Q: The target is a GGDEF domain-containing protein from a Nitrosopumilaceae archaeon: MILFKLNFHKNYSDAGIDDKLISEFLTFSVSAFPPSSNFFRVNDNSIAIILAEKLLRDVLPTVKGICDQVGVKKVWLDGMVEDFNINCGLVQFPEMGDKSGELLEKVTKAMSKAVETGPNTSALYESLQL

The starting nanobody, numbered sequentially, is: QVQLVESGGGLVRPGGSLRLSCAASGSTSGIDSIGWYRQAPGKQRELVARITSDGSTKYADSVKGRFTISRDNAKNAVYLQMNSLKPEDTAVYYCNALVISETFNAYWGQGTQVTVSS

A model of the two together, with the target as the first chain:
């Protein structure tokens, strides 16, 4: 499981800016993942991706590439948002338990570790204690 | 569930034109945008063009001025008019739909081959 957190400040109080930003991000990123990938909204600003039959360490270069490209792209939603950046957590199966709850908790811990490193970063859960 | 069927691919000479069609069926009311992506052998799948439900469009720099994306809401269809085709446009072209609601999903068609050669 991969969890993207989209960080930004709104320049306007417009309903649906979150959805428009997610749409622009997915337009940008969806082709980097296999067609069989499943995408889910977790929170207002978070998107989960489930990859069947992939080792996440083999996907990490793709995730880092997305993070770097976001850092280079200066303008999102024609400037309706500021300081757009992402952080990403990755968790590998078969780390077992409730498949949604436990995986989401673990991937969120990895994502939070990436946030501590700075904008446009990623982390694998297997590098974390607990 | 959204199902996407591409059509209109084929063999064309350099400088020629093709019109691709993407027909959407199933639970289509939640579609936020439909786009075209392409994949040449040994390359990553790349965005070609995308149209949102409000009519906004986005194009890859390599196709600007040559390709036009359009939508027919009555037919639940999206079209890609490809003019001034070049050999580097040779690829499998995929239709993609984004459904953005409480649960976000990406749907892909099976692809249609476009070959530009003399």
């Amino acid at each position: 499981m991969i969890l993207f957190k989209l960080n930004f400040h709104k320049n306007y109080s417009d309903a649906g800016i979150d959805d428009k930003l997610i749409s622009e991000f997915l337009t940008f990123s969806v082709s980097a993942f296999p067609p069989s990938s499943n995408f889910f909204r977790v929170n207002d600003n978070s998107i989960a991706i489930i990859l069947a039959e992939k080792l996440l360490r083999d996907v990490l270069p793709t995730v880092k590439g997305i993070c770097d490209q976001v850092g280079v792209k200066k303008v999102w939603l024609d400037g309706m948002v500021e300081d757009f950046n992402i952080n990403c957590g990755l968790v590998q199966f078969p780390e077992m338990g409730d498949k949604s709850g436990e995986l989401l908790e673990k991937v969120t811990k990895a994502m939070s570790k990436a946030v501590e490193t700075g904008p446009n970063t990623s982390a694998l859960y297997e590098s974390l204690q607990l | 569930q959204v199902q996407l069927v591409e059509s209109g691919g084929g063999l064309v000479r350099p400088g020629g034109s093709l019109r691709l069609s993407c027909a959407a069926s199933g639970s289509t009311s939640g579609i936020d945008s439909i786009g075209w992506y392409r994949q040449a052998p040994g390359k990553q799948r790349e965005l070609v063009a995308r149209i949102t439900s409000d009519g906004s469009t986005k194009y890859a720099d390599s196709v600007k001025g040559r390709f036009t994306i359009s939508r027919d809401n009555a037919k639940n269809a999206v079209y890609l008019q490809m003019n001034s085709l070049k050999p580097e446009d040779t690829a499998v072209y995929y239709c993609n739909a984004l459904v953005i609601s409480e649960t976000f999903n990406a749907y892909w068609g099976q692809g249609t081959q476009v070959t530009v050669s003399s």

A: Every structure and outcome here is a computed prediction, not a laboratory measurement.

Q: What does L98K, in the nanobody's CDR3, do?

A: This mutant is predicted to bind much more weakly than the starting design. Leu98 rests against target Leu26, and with lysine no reliable pose emerges. A charge probably suits this greasy spot poorly.

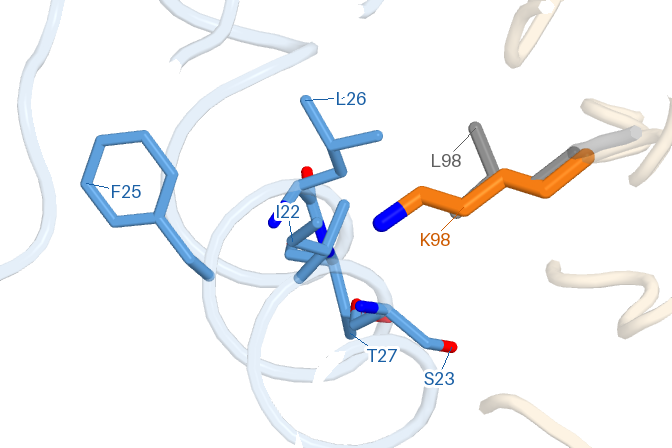
L98K, overlaid on the earlier pose near target Ser23, Leu26 and Thr27, with the old side chain gray, the new one orange and the target blue. In every panel, a dashed line is a polar contact in that particular model; some don't hold up in repeat predictions, and the text doesn't count them.

Q: And N96R with T103G, both in CDR3?

A: Computed binding goes down. Binder Asn96 only grazes target Val30, while binder Thr103 leans on target Phe40. The mutant's pose is uncertain, and either replacement could be responsible.

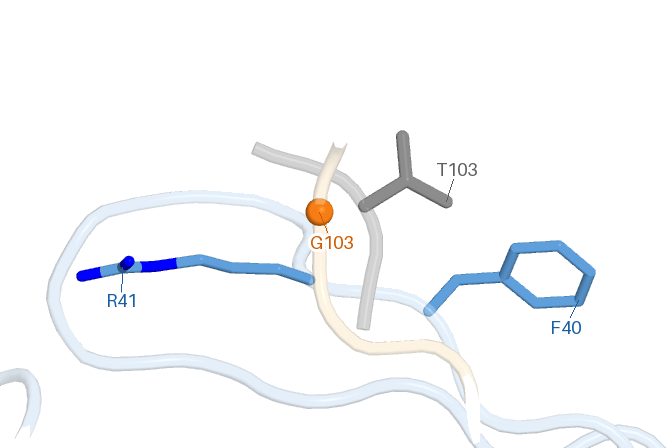
T103G beside target Phe40 and Arg41.

Q: What about A106V, later in that loop?

A: It is predicted to boost binding and becomes the running best. Alanine reaches only target Phe39, whereas valine also meets Val30. Its extra methyl groups probably fill space between these hydrophobic residues.

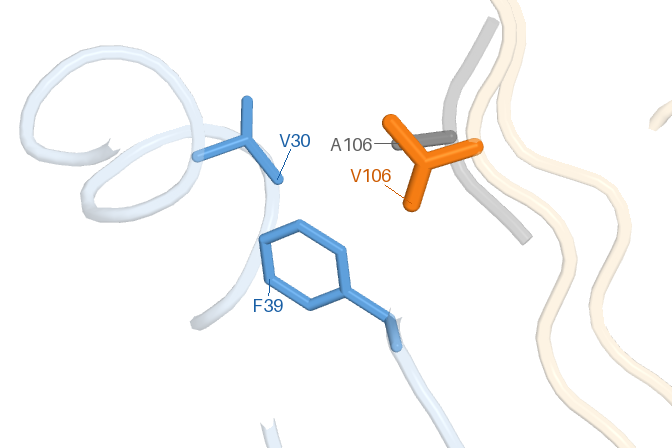
A106V with target Val30 and Phe39.

Q: How does V106T compare?

A: Computed binding falls sharply. Valine's packing against target Val30 and Phe39 gives way to an unreliable pose. Threonine has a similar shape but trades a methyl for a hydroxyl, suggesting that this site needs nonpolar character.

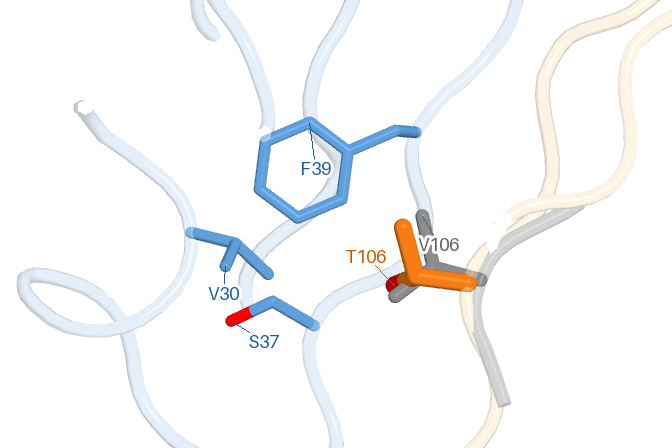
V106T near target Val30, Ser37 and Phe39.

Q: What happens with T103N?

A: The mutant is predicted to bind more tightly and takes over as the running best. Binder Thr103 by now only brushes target Arg41, and asparagine makes no lasting contact. Arg41's hydrogen bond shifts from the backbone of binder Ser101 to that of Ile100. Binder Asp32 loses its bond to target Ser23, and binder Phe104 leaves target Ile22. These changes don't clearly explain the gain.

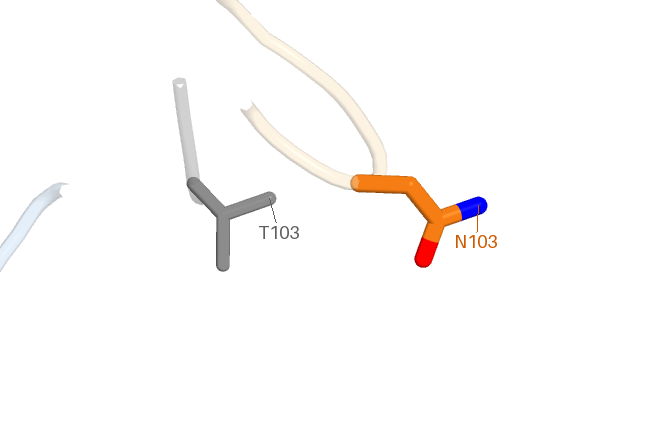
T103N, with the old binder overlaid on the new pose and no target residue close enough to draw.

Q: And I100H, also in CDR3?

A: It is predicted to impair binding severely. Ile100 lies against Asp19, Ile22 and Ser23 on a target helix. Histidine hydrogen-bonds to target Arg41 but keeps only Asp19 of those three. Binder Phe104 also gives up target Phe39, Phe40 and Arg41 while gaining Ile22, so isoleucine may help seat the loop.

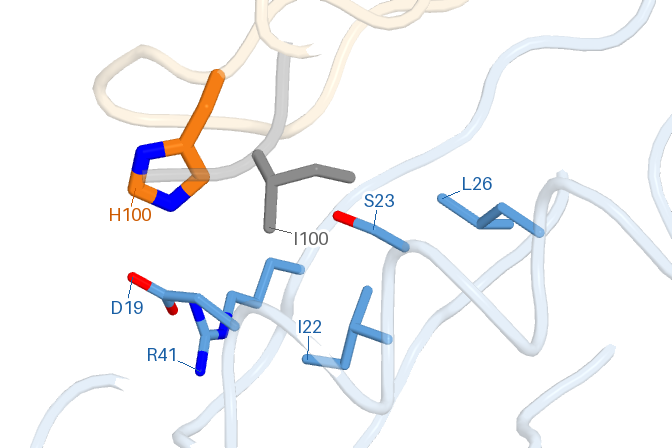
I100H among target Asp19, Ile22, Ser23 and Arg41.

Q: What about S101T, next door?

A: Computed binding is essentially unchanged, so the running best stands. Serine skims target Asp19 and Arg41. Threonine packs against Asp19, apparently to little effect.

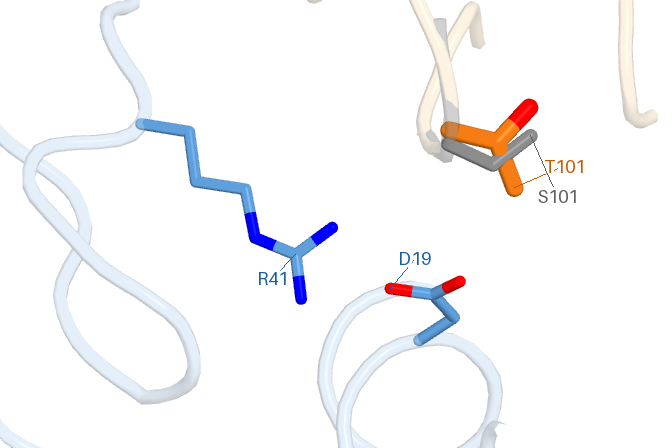
S101T with target Asp19 and Arg41.

Q: How does F104E, in the same loop, fare?

A: This replacement is predicted to diminish binding. Phe104 nestles among target Leu26, Phe39, Phe40, Arg41 and Ile47. Glutamate instead touches target Asn38 and hydrogen-bonds to the Phe39 backbone, while binder Asn105 picks up Phe39 and Phe40. These contacts seemingly cannot make up for vacating a largely hydrophobic pocket.

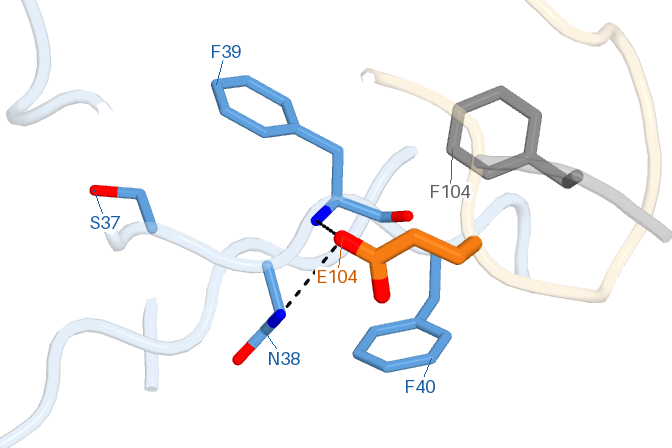
F104E by target Asn38, Phe39 and Phe40, with the old binder overlaid on the new pose.

Q: And I100Q?

A: Computed binding drops steeply. Glutamine retains target Asp19 but loses Ile22, Ser23 and the backbone bond to Arg41, and binder Phe104 slips off target Phe39 and Arg41. As with histidine, a polar side chain seems a poor substitute. Both mutants restore the bond from binder Asp32 to target Ser23, which is evidently not enough.

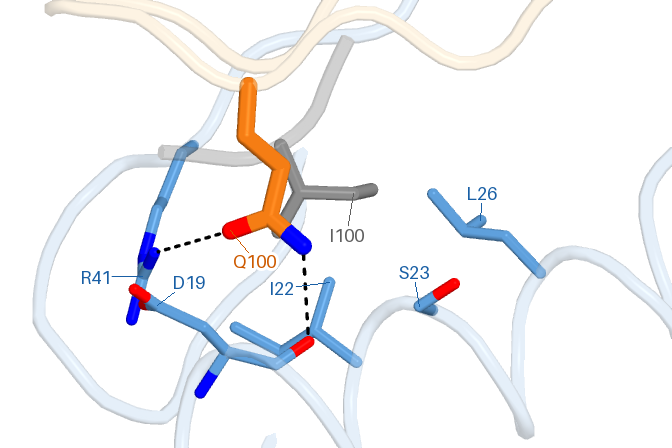
I100Q among target Asp19, Ile22, Ser23 and Arg41.

Q: What do N96Y and L98W do together?

A: The pair is predicted to bind far more weakly. Binder Asn96 sits just within reach of target Val30, and binder Leu98 contacts target Leu26, but the mutant has no dependable pose. Two large rings may crowd the interface, though neither can be blamed individually.

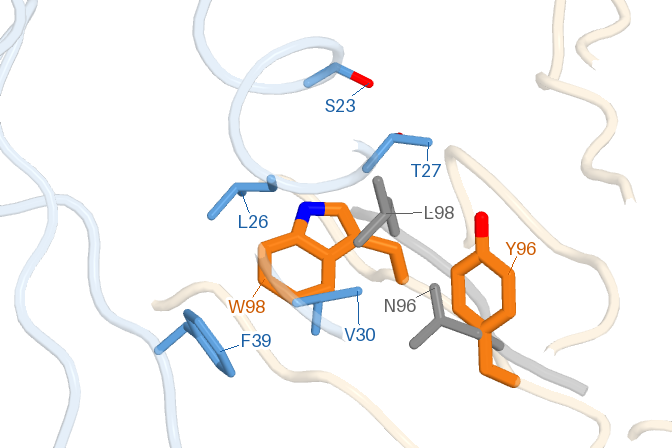
L98W and N96Y near target Ser23, Leu26, Thr27, Val30 and Phe39.

Q: What about S33R, in CDR1?

A: Predicted binding stays about level, and the running best is kept. Serine hardly reaches target Ser23, whereas arginine packs against target Thr27 and hydrogen-bonds to it. However, binder Arg50 loses its own bond to Thr27, and binder Ile100 leaves target Ile22. The gains and losses may simply cancel.

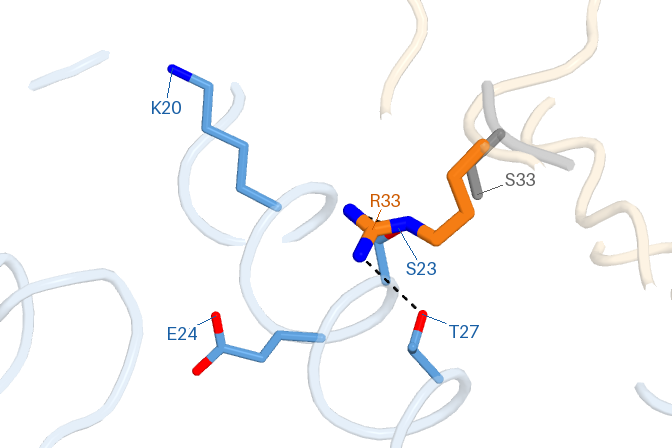
S33R near target Lys20, Ser23, Glu24 and Thr27.

Q: What if V106A restores the original alanine?

A: It is predicted to diminish binding greatly. Alanine keeps target Phe39 but loses Val30, and the backbone bond from binder Ile100 to target Arg41 disappears. Valine's extra bulk appears to matter with Asn103 present too.

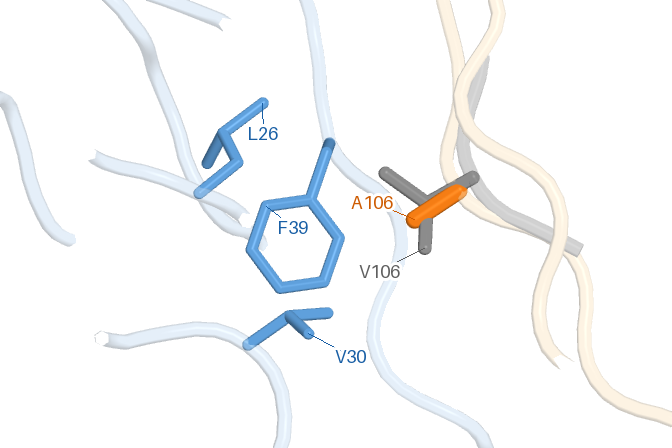
V106A with target Leu26, Val30 and Phe39.

Q: And S101A combined with V106A?

A: Computed binding goes down a long way. Binder Ala101 only grazes target Arg41, no longer Asp19, and binder Ala106 again misses target Val30. Since V106A alone has a similar outcome, it probably accounts for the loss.

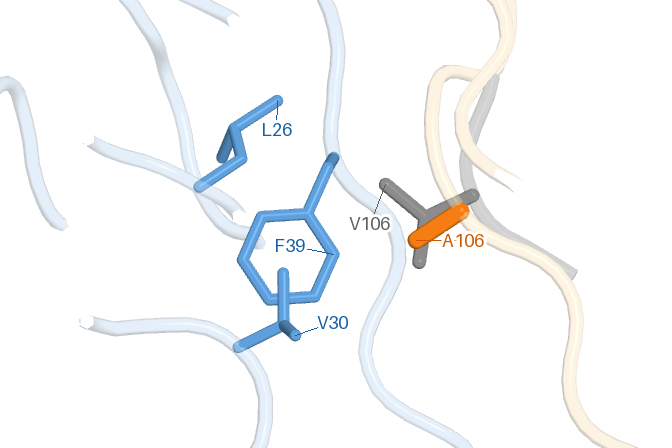
V106A, in the double mutant, near target Leu26, Val30 and Phe39.

Q: How about L98F with F104L?

A: Together they are predicted to improve binding, giving a new running best. Where Leu98 touches only target Leu26, phenylalanine spans Ser23, Leu26, Thr27 and Val30. Binder Leu104 keeps all of Phe104's pocket partners. Binder Asp32 regains target Ser23, and target Arg41 bonds to the backbone of binder Ser101 again. Broader coverage of the helix plausibly helps, but neither replacement is assessed alone.

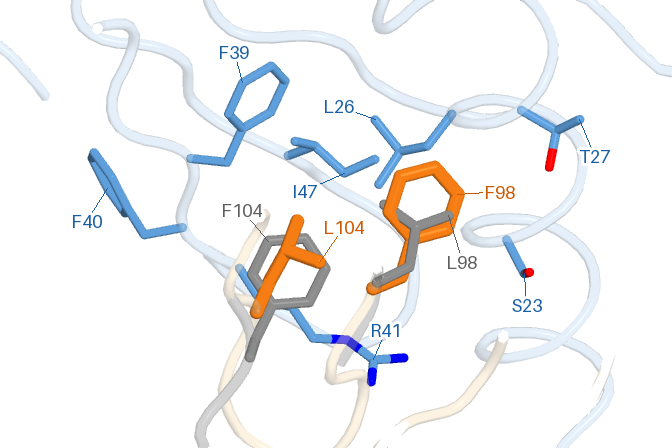
L98F and F104L with target Ser23, Leu26, Thr27, Phe39, Phe40, Arg41 and Ile47.

Q: And I100R with L104F?

A: This mutant is predicted to bind more weakly. Binder Arg100 forms a salt bridge with target Asp19 but abandons Ile22 and Ser23. Binder Phe104 touches target Ile22, Leu26 and Ile47, missing the strand from Phe39 to Arg41, and binder Ser101 loses its backbone bond. Lost packing probably outweighs the charge pair, though the replacements' effects can't be separated.

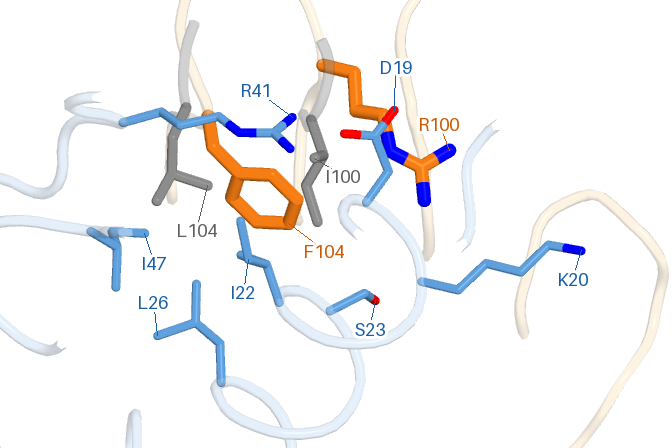
I100R and L104F with target Asp19, Ile22, Ser23, Leu26, Arg41 and Ile47.

Q: What does L104Y do?

A: It is predicted to impair binding badly. Tyrosine packs on target Phe40 and forms a backbone-to-backbone hydrogen bond with Phe39, but loses Leu26, Arg41 and Ile47. Binder Ile100 also leaves target Ile22. The larger, hydroxyl-tipped ring probably fits the pocket poorly and displaces the loop.

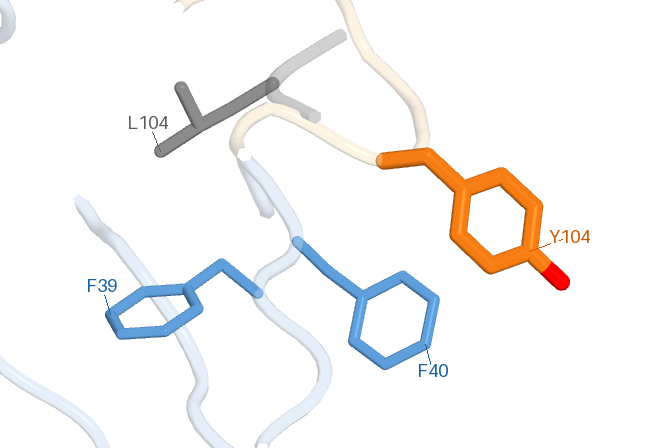
L104Y beside target Phe39 and Phe40, with the old binder overlaid on the new pose.

Q: Which design is best overall?

A: The one carrying L98F, T103N, F104L and A106V. It has a confidently modelled interface and is predicted to bind far more tightly than the start: QVQLVESGGGLVRPGGSLRLSCAASGSTSGIDSIGWYRQAPGKQRELVARITSDGSTKYADSVKGRFTISRDNAKNAVYLQMNSLKPEDTAVYYCNAFVISENLNVYWGQGTQVTVSS

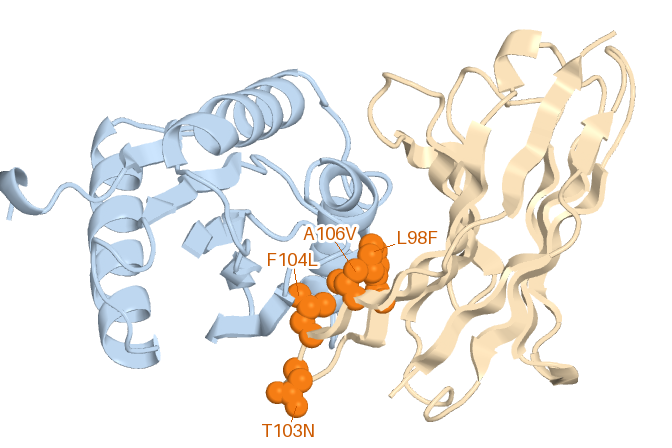
The final complex, with the target pale blue, the binder pale orange and the changed side chains as orange spheres.

Q: What does this target want from a binder?

A: The predictions favor nonpolar CDR3 side chains of well-matched size. Binder Phe98 covers the target helix from Ser23 to Val30, and binder Ile100 covers Asp19, Ile22 and Ser23. Paired with Phe98, binder Leu104 fills the pocket between target Leu26, Ile47 and the Phe39 strand. At binder position 106, valine against target Phe39 is preferred to alanine or threonine, although its Val30 contact is absent from the final model.

Binder Asn103 is favored for unclear reasons, while positions 33 and 101 tolerate the single replacements tried. Binder framework residues Tyr37, Arg45, Leu47 and Trp108, never varied, add contacts across target Thr27, Val30, Ser31 and Pro35.

The predictions argue against polar or charged replacements at binder positions 98, 100, 104 and 106, against large rings at 96 and 98 together, and against trading hydrophobic packing for a hydrogen bond or salt bridge.